# Mutating a nanobody against ubiquitin-related modifier 1

The target was ubiquitin-related modifier 1, a small protein with a ubiquitin-like fold.

Target sequence: MAAPATVTVDVEFSGGLELLFGNVRRHRVTLPASKPDSEGAAKSTPDSASSPTANASSSPADVEFLIDYLARNLLKERVELFVENGSVRPGILVLINNTDWELEGEGEYVLQPNDEIVFISTLHGG

Starting nanobody (VHH) sequence: QVQLQESGGGLVQAGGSLRLSCAASGTTDGILEMGWYRQAPGKEREFVAAIYWDGLTNYADSVKGRFTISRDNAKNTVYLQMNSLKPEDTAVYYCAVDRINRERVTRSTYWGQGTQVTVSS

This is the structural model for those sequences.
């Protein structure tokens, strides 16, 4: 059976983070179920027999991909208050289905349909 | 566990003022925010105002300039001063508290029982 092209998760912001997202706490977010790997890997002239095998090497969407997606598509202001060094800013807690993401693999946790991902600021930079 | 005790609701004429209070007791370390929500008959519960652990505040657009949230840290009590009240402010007002247990990294939201505010024209 075919893998789905997108995955939908519930995202919640609290502790003041919701202010960066239009003052809306809960978002139902649909994003691509695969994230691209290194670009340029399988580009050359593929032809009908082309080897888009690179697509088979695409990675599943994980929390790191979700964080980037949120920062690019939903964040309304100052990205540095959400993201630092490619991940959430220090002082933001991440819960995956009510569990500290550190116990689930952090940014490498592969998103599952209807996961609940909560971002909680414990520091206000503003 | 956090217990919330709300007070201050009542009947008031349009243009009047009320002050709501919500005292938190029990396990109160780790409170990240305290706030108020309201629910009018036939409507969904909506956000009104919040104050965060560092004093930052947030208000719904419909109440900005009329409502003021404040906190007494020594008493773990949050207040909502409501001025220039309008009939559309009529609702049950609920206190809400978000608490984080940092050892287990868990979050809990506690709700009060609600206090009725009725604004007559």
């Amino acid at each position: 059976m075919a893998a789905p092209a997108t995955v939908t998760v519930d995202v919640e912001f609290s502790g003041g983070l919701e202010l960066l997202f239009g003052n809306v706490r809960r978002h139902r977010v649909t994003l691509p179920a695969s994230k691209p790997d290194s670009e340029g890997a399988a580009k050359s002239t593929p032809d009908s027999a082309s080897s888009p095998t690179a697509n088979a090497s695409s990675s599943p969407a994980d929390v790191e991909f979700l964080i980037d997606y949120l920062a690019r598509n939903l964040l309304k202001e100052r990205v540095e208050l959400f993201v630092e060094n490619g991940s959430v800013r220090p002082g933001i807690l991440v819960l995956i289905n009510n569990t500290d993401w550190e116990l689930e693999g952090e940014g490498e946790y592969v998103l599952q349909p209807n996961d609940e991902i909560v971002f909680i600021s414990t520091l206000h930079g503003g | 566990q956090v217990q919330l005790q709300e007070s201050g609701g009542g009947l008031v004429q349009a243009g009047g003022s009320l002050r709501l209070s919500c005292a938190a007791s029990g396990t109160t370390d780790g409170i990240l925010e305290m706030g108020w929500y309201r629910q009018a008959p036939g409507k969904e519960r909506e956000f009104v105002a919040a104050i965060y652990w560092d004093g930052l505040t947030n208000y719904a657009d419909s109440v900005k300039g009329r409502f003021t949230i404040s906190r007494d840290n020594a008493k773990n009590t949050v207040y909502l001063q409501m001025n220039s009240l309008k009939p559309e402010d009529t609702a049950v007002y609920y206190c809400a508290v978000d608490r984080i247990n940092r050892e287990r990294v868990t979050r809990s939201t506690y709700w009060g029982q609600g206090t009725q505010v009725t604004v007559s024209s």

The target's site combined a hydrophobic strand surface (L93, L95, V118, I120) with polar E12 and S14, helical E18 and L19, and loops carrying G15, G16, N23, R25, N98, D100 and T122 to H124. Both chains are numbered sequentially, without an antibody numbering scheme.

Every structure and binding effect described here was computed, not measured. Each mutant was built from and compared with the reference, the best design up to that point, initially the starting nanobody.

1. I100F changed a CDR3 isoleucine that lightly touched target L93 and I120. The mutant was a far poorer predicted binder and could not be placed reliably on the target. The ring may have been too bulky.

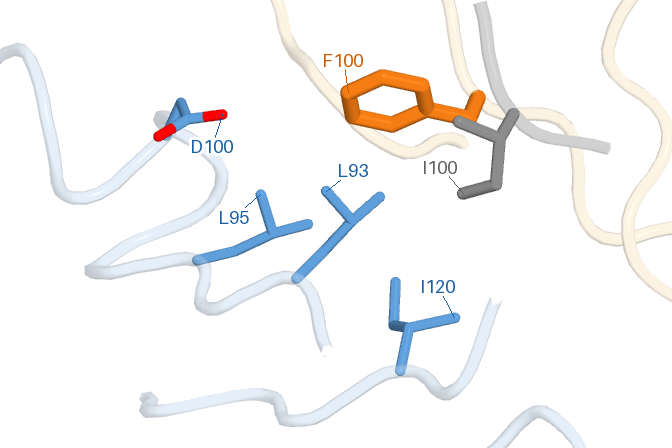
I100F beside target L93, L95 and I120, with the old side chain gray, the new one orange and target residues blue. Throughout, dashed lines are the polar contacts of just the one model drawn; a bond that most other predictions lack is treated as absent in the text.

2. Y52H replaced a CDR2 tyrosine that lay against target G15, G16 and H124 and hydrogen-bonded to E18. The mutation was predicted to diminish binding, and no dependable complex emerged. The shorter histidine probably could not both cover the glycines and reach E18.

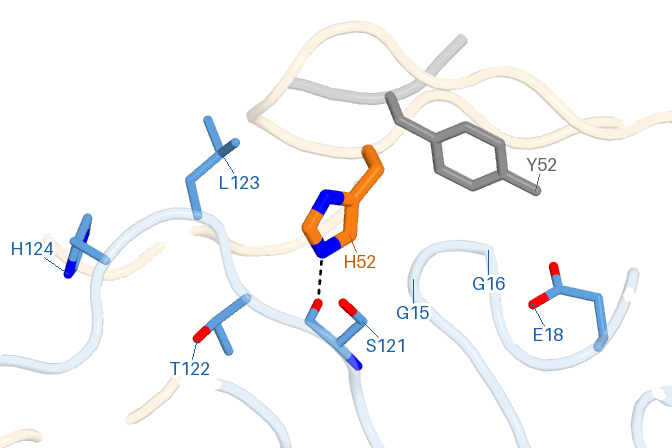
Y52H near target G15, G16, E18 and H124.

3. Y52G removed that same side chain from target G15, G16, E18 and H124. A much poorer predicted binder resulted, its placement uncertain. Target glycines leave backbone exposed for a flat ring to rest on, and losing that ring likely mattered.

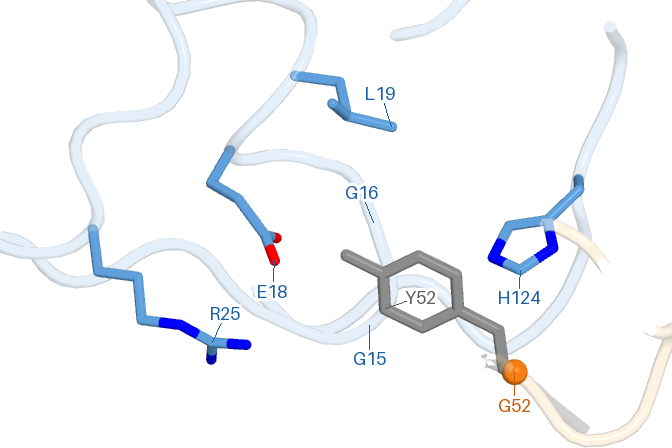
Y52G laid onto the earlier design's pose, near target G15, G16, E18 and H124.

4. D54N and R107W came together. In CDR2, D54 had touched and hydrogen-bonded to target H124; in CDR3, R107 had formed a salt bridge with target E12 and leaned on I120. The pair was predicted to diminish binding sharply. With no trustworthy structure, neither mutation could be singled out.

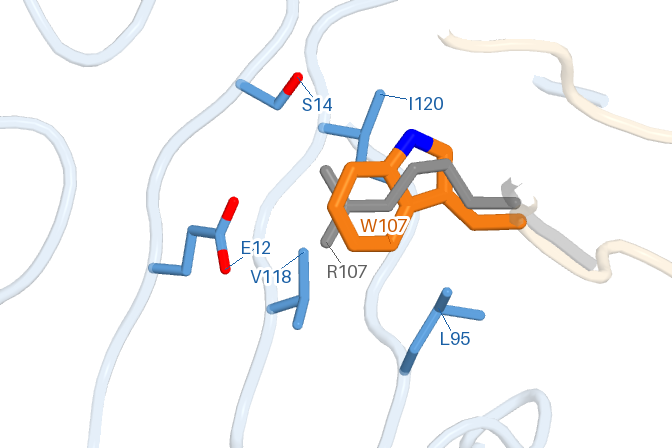
R107W near target E12, S14, V118 and I120.

5. I100S put a small polar residue where isoleucine had grazed target L93 and I120. This made a far poorer predicted binder with no settled orientation. Since phenylalanine also fared badly, the position seemed to need a medium-sized hydrophobic side chain, despite its light contacts.

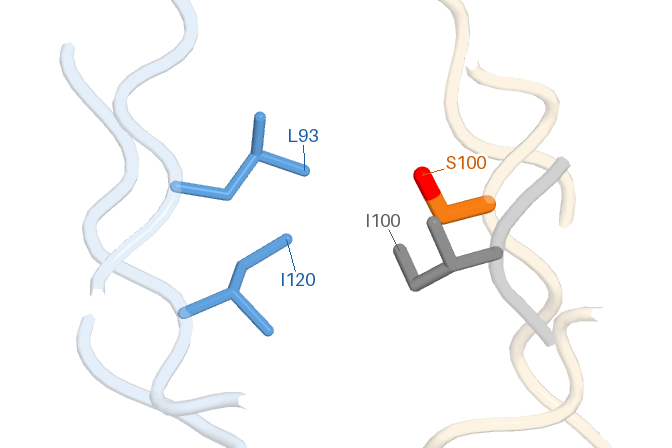
I100S beside target L93 and I120.

6. Y52I exchanged the tyrosine contacting target G15, G16, E18 and H124 for a branched aliphatic residue. It was predicted to diminish binding greatly, leaving the complex ill-defined. Hydrophobicity alone apparently could not replace a flat ring and its hydroxyl.

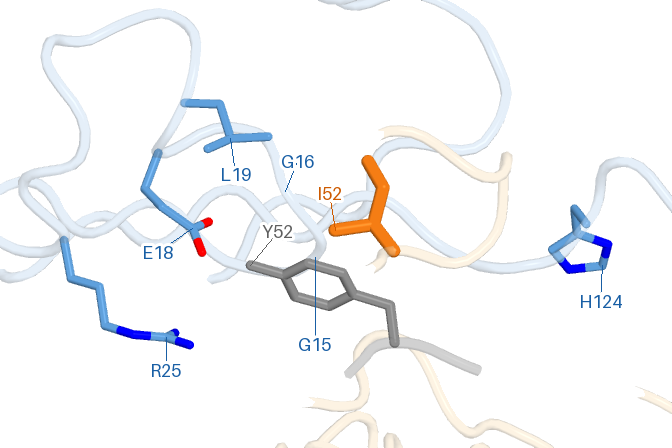
Y52I near target G15, G16, E18 and H124.

7. Y52R and L56E put charges into CDR2, where Y52 had covered the target's glycines and L56 had rested against target H124. The mutant was a much poorer predicted binder, without a reliable placement. Arginine could in principle pair with target E18, but the earlier mutants suggested that losing tyrosine was costly. The share due to L56E was unknown.

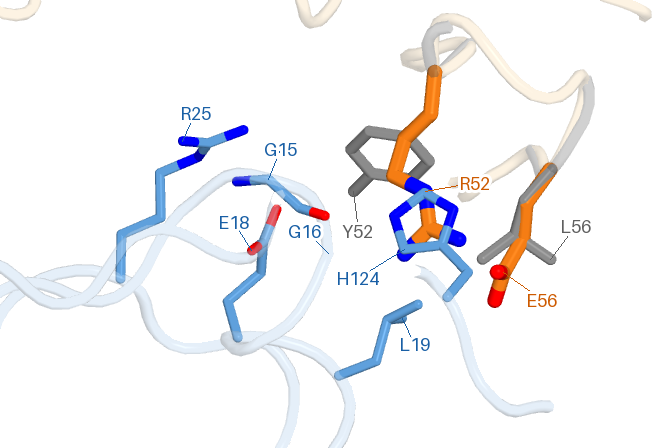
Y52R and L56E laid onto the earlier design's pose, near target G15, G16, E18 and H124.

8. Y59E and V105I altered a CDR2 tyrosine that brushed target N23 and a CDR3 valine that sat against target D100. Together they were predicted to boost binding, and this mutant became the reference. I105 kept the D100 contact and reached target L93, while E59 still only brushed N23. The extra methylene plausibly improved hydrophobic packing, although this comparison could not divide the credit.

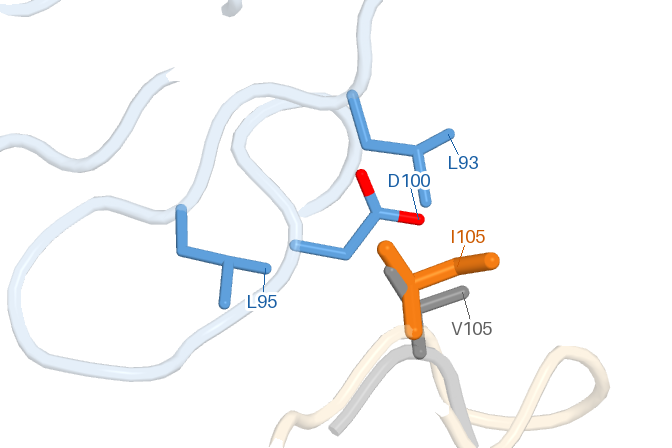
V105I beside target L93, L95 and D100.

9. I105V and R107Y shortened the isoleucine touching target L93 and D100 and replaced the arginine contacting target E12 and I120. The result was a poorer predicted binder. V105 lost L93. Y107 hydrogen-bonded to target E12, S14 and R25, lay against V118 and I120, and bonded through its backbone to N98. Binder D98 also gained a salt bridge with target R25. These additions apparently did not repay what was lost.

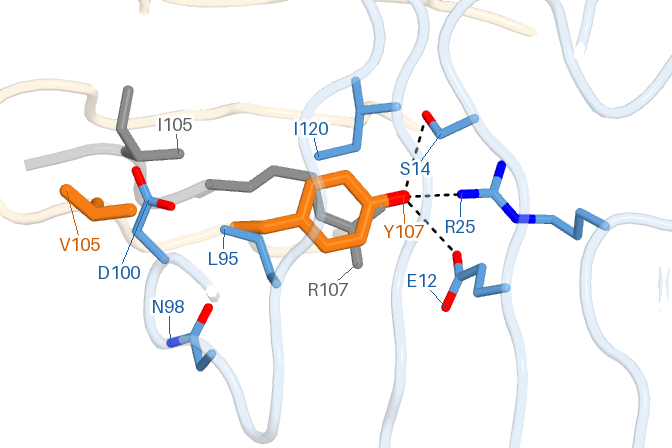
R107Y and I105V among target E12, S14, R25, N98, D100 and I120.

10. R107Y alone replaced the arginine that paired with target E12 and touched I120. It was predicted to diminish binding. Tyrosine again hydrogen-bonded to target E12, S14 and R25 and covered V118 and I120. Losing the E12 salt bridge and burying a hydroxyl may have cost more than the new contacts returned.

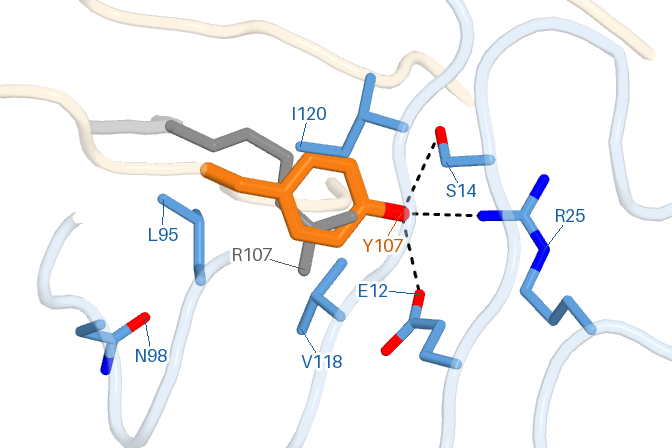
R107Y among target E12, S14, R25, V118 and I120.

11. E59Y restored tyrosine where glutamate had skimmed target N23. This mutant was a poorer predicted binder, so E59 contributed to the reference's standing. Tyrosine skimmed N23 too, and these contacts did not explain the difference. Binder D98 now lay near the like-charged target E12, a possible indirect penalty.

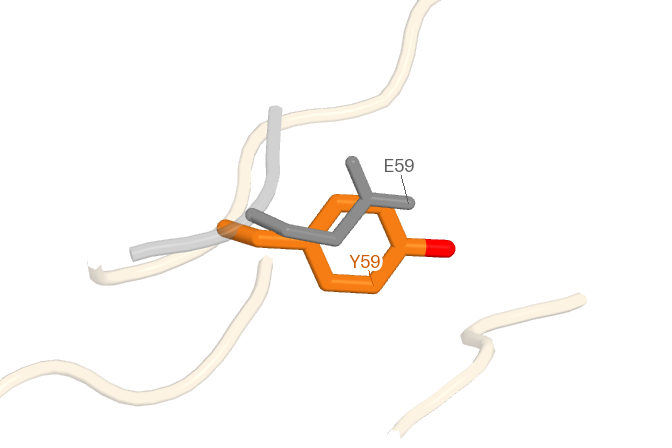
E59Y, with no target residue close enough to be drawn.

12. E59Y and R107I replaced the glutamate near target N23 and the arginine contacting target E12 and I120. They were predicted to diminish binding severely, and no credible complex formed. The drop exceeded that for E59Y alone, suggesting that short, branched isoleucine gave up the salt bridge without adequate packing in return.

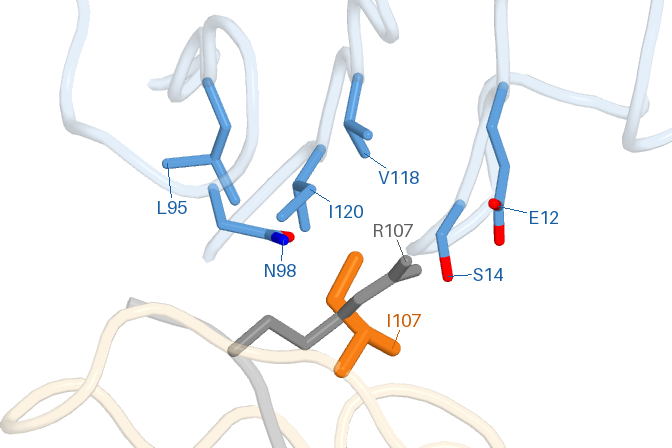
R107I near target E12, S14, V118 and I120.

13. L32I and R107Y changed a CDR1 leucine, which had touched target T122 in the starting complex, and the arginine paired with target E12. Predicted binding was essentially unchanged, and the reference stayed. I32 lightly met target S14, G15 and I120, while Y107 made its earlier side-chain contacts and added target L95. Binder E33 traded its salt bridge with target R25 for a hydrogen bond to S14. L32I thus seemed to offset the cost of R107Y, perhaps by letting neighbors resettle.

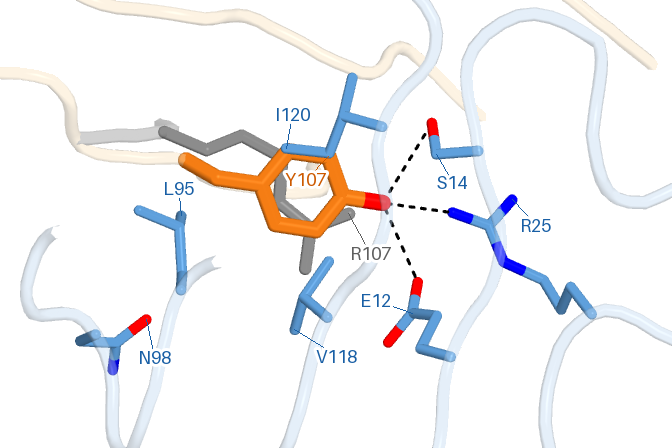
R107Y among target E12, S14, R25, L95 and I120.

14. R102Y replaced a CDR3 arginine that rested on target T122. The mutant was a better predicted binder and became the reference. Y102 only grazed target L93 and T122, so contacts offered little explanation. An uncharged ring may have suited the edge of the hydrophobic surface.

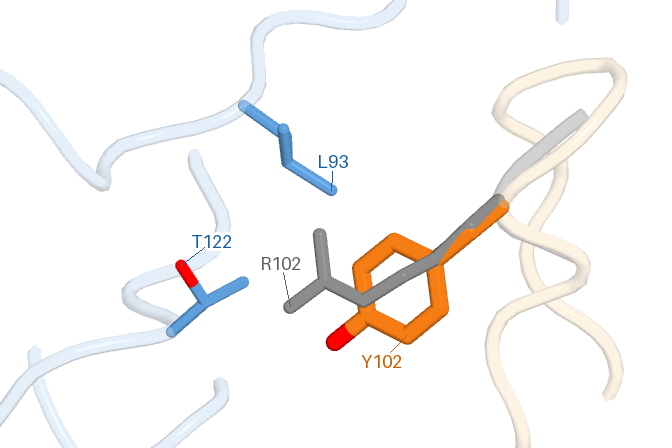
R102Y beside target L93 and T122.

15. I105P introduced proline where isoleucine had contacted target L93 and D100. The mutation was predicted to diminish binding. Proline retained both contacts, and binder I100 settled against L93, so the cost may have come from constraining the CDR3 backbone.

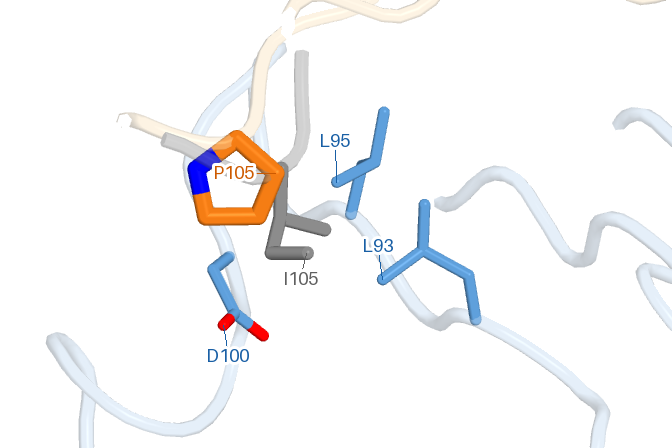
I105P beside target L93, L95 and D100.

16. L32I and R107F replaced the leucine, now against target G15 and I120, and the arginine contacting target E12 and I120. The pair was predicted to boost binding and was kept. F107 lay against target S14, V118 and I120, its backbone hydrogen-bonding to N98, while I32 made only light contacts. Binder E33 lost its salt bridge with target R25, but it and binder D98 gained hydrogen bonds to target S14, and framework F47 met target N23. Phenylalanine probably supplied packing without burying a hydroxyl, though it was never tried without L32I.

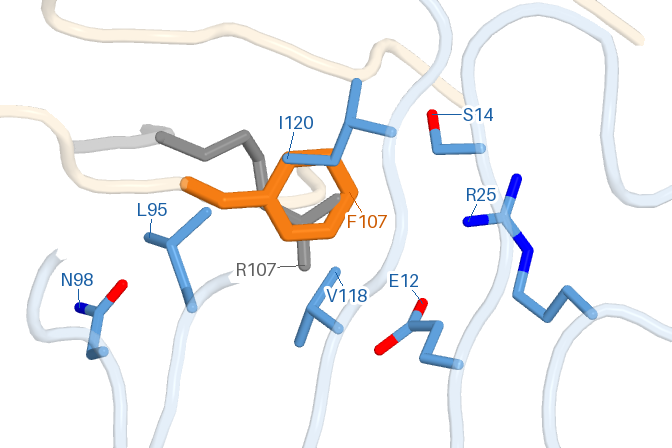
R107F among target S14, N98, V118 and I120.

Mutant 16 was the best design overall. Carrying L32I, Y59E, R102Y, V105I and R107F, it was a far better predicted binder than the starting nanobody, with a confidently modelled interface.

Final sequence: QVQLQESGGGLVQAGGSLRLSCAASGTTDGIIEMGWYRQAPGKEREFVAAIYWDGLTNEADSVKGRFTISRDNAKNTVYLQMNSLKPEDTAVYYCAVDRINYERITFSTYWGQGTQVTVSS

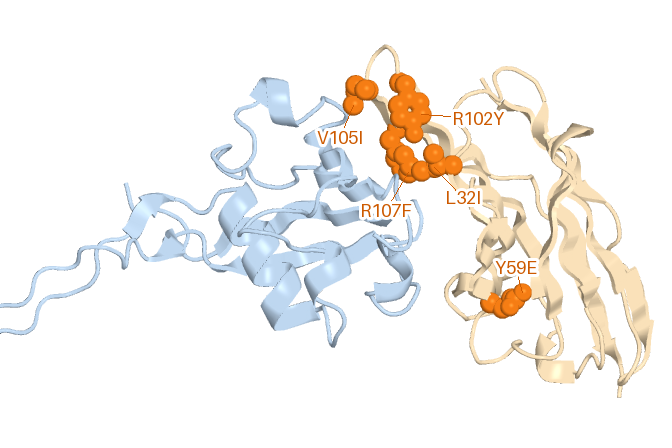
The whole final complex, with the target pale blue, the binder pale orange and side chains that differ from the start as orange spheres.

The predictions favored an interface carried by CDR2 and CDR3. In CDR2, Y52 covered the target's glycines and bonded to E18, while W53, D54 and L56 gathered around target H124. In CDR3, the target's hydrophobic strand surface and its rim favored isoleucine at binder position 100, tyrosine at 102 and phenylalanine at 107, the last together with I32. Isoleucine at 105 was favored alongside E59, whose benefit had no clear contact explanation.

The predictions argued against replacing Y52, putting phenylalanine or serine at binder position 100, or placing proline at 105. At 107, tyrosine brought no predicted gain despite its hydrogen bonds, and tryptophan and isoleucine appeared only in double mutants that were far poorer predicted binders.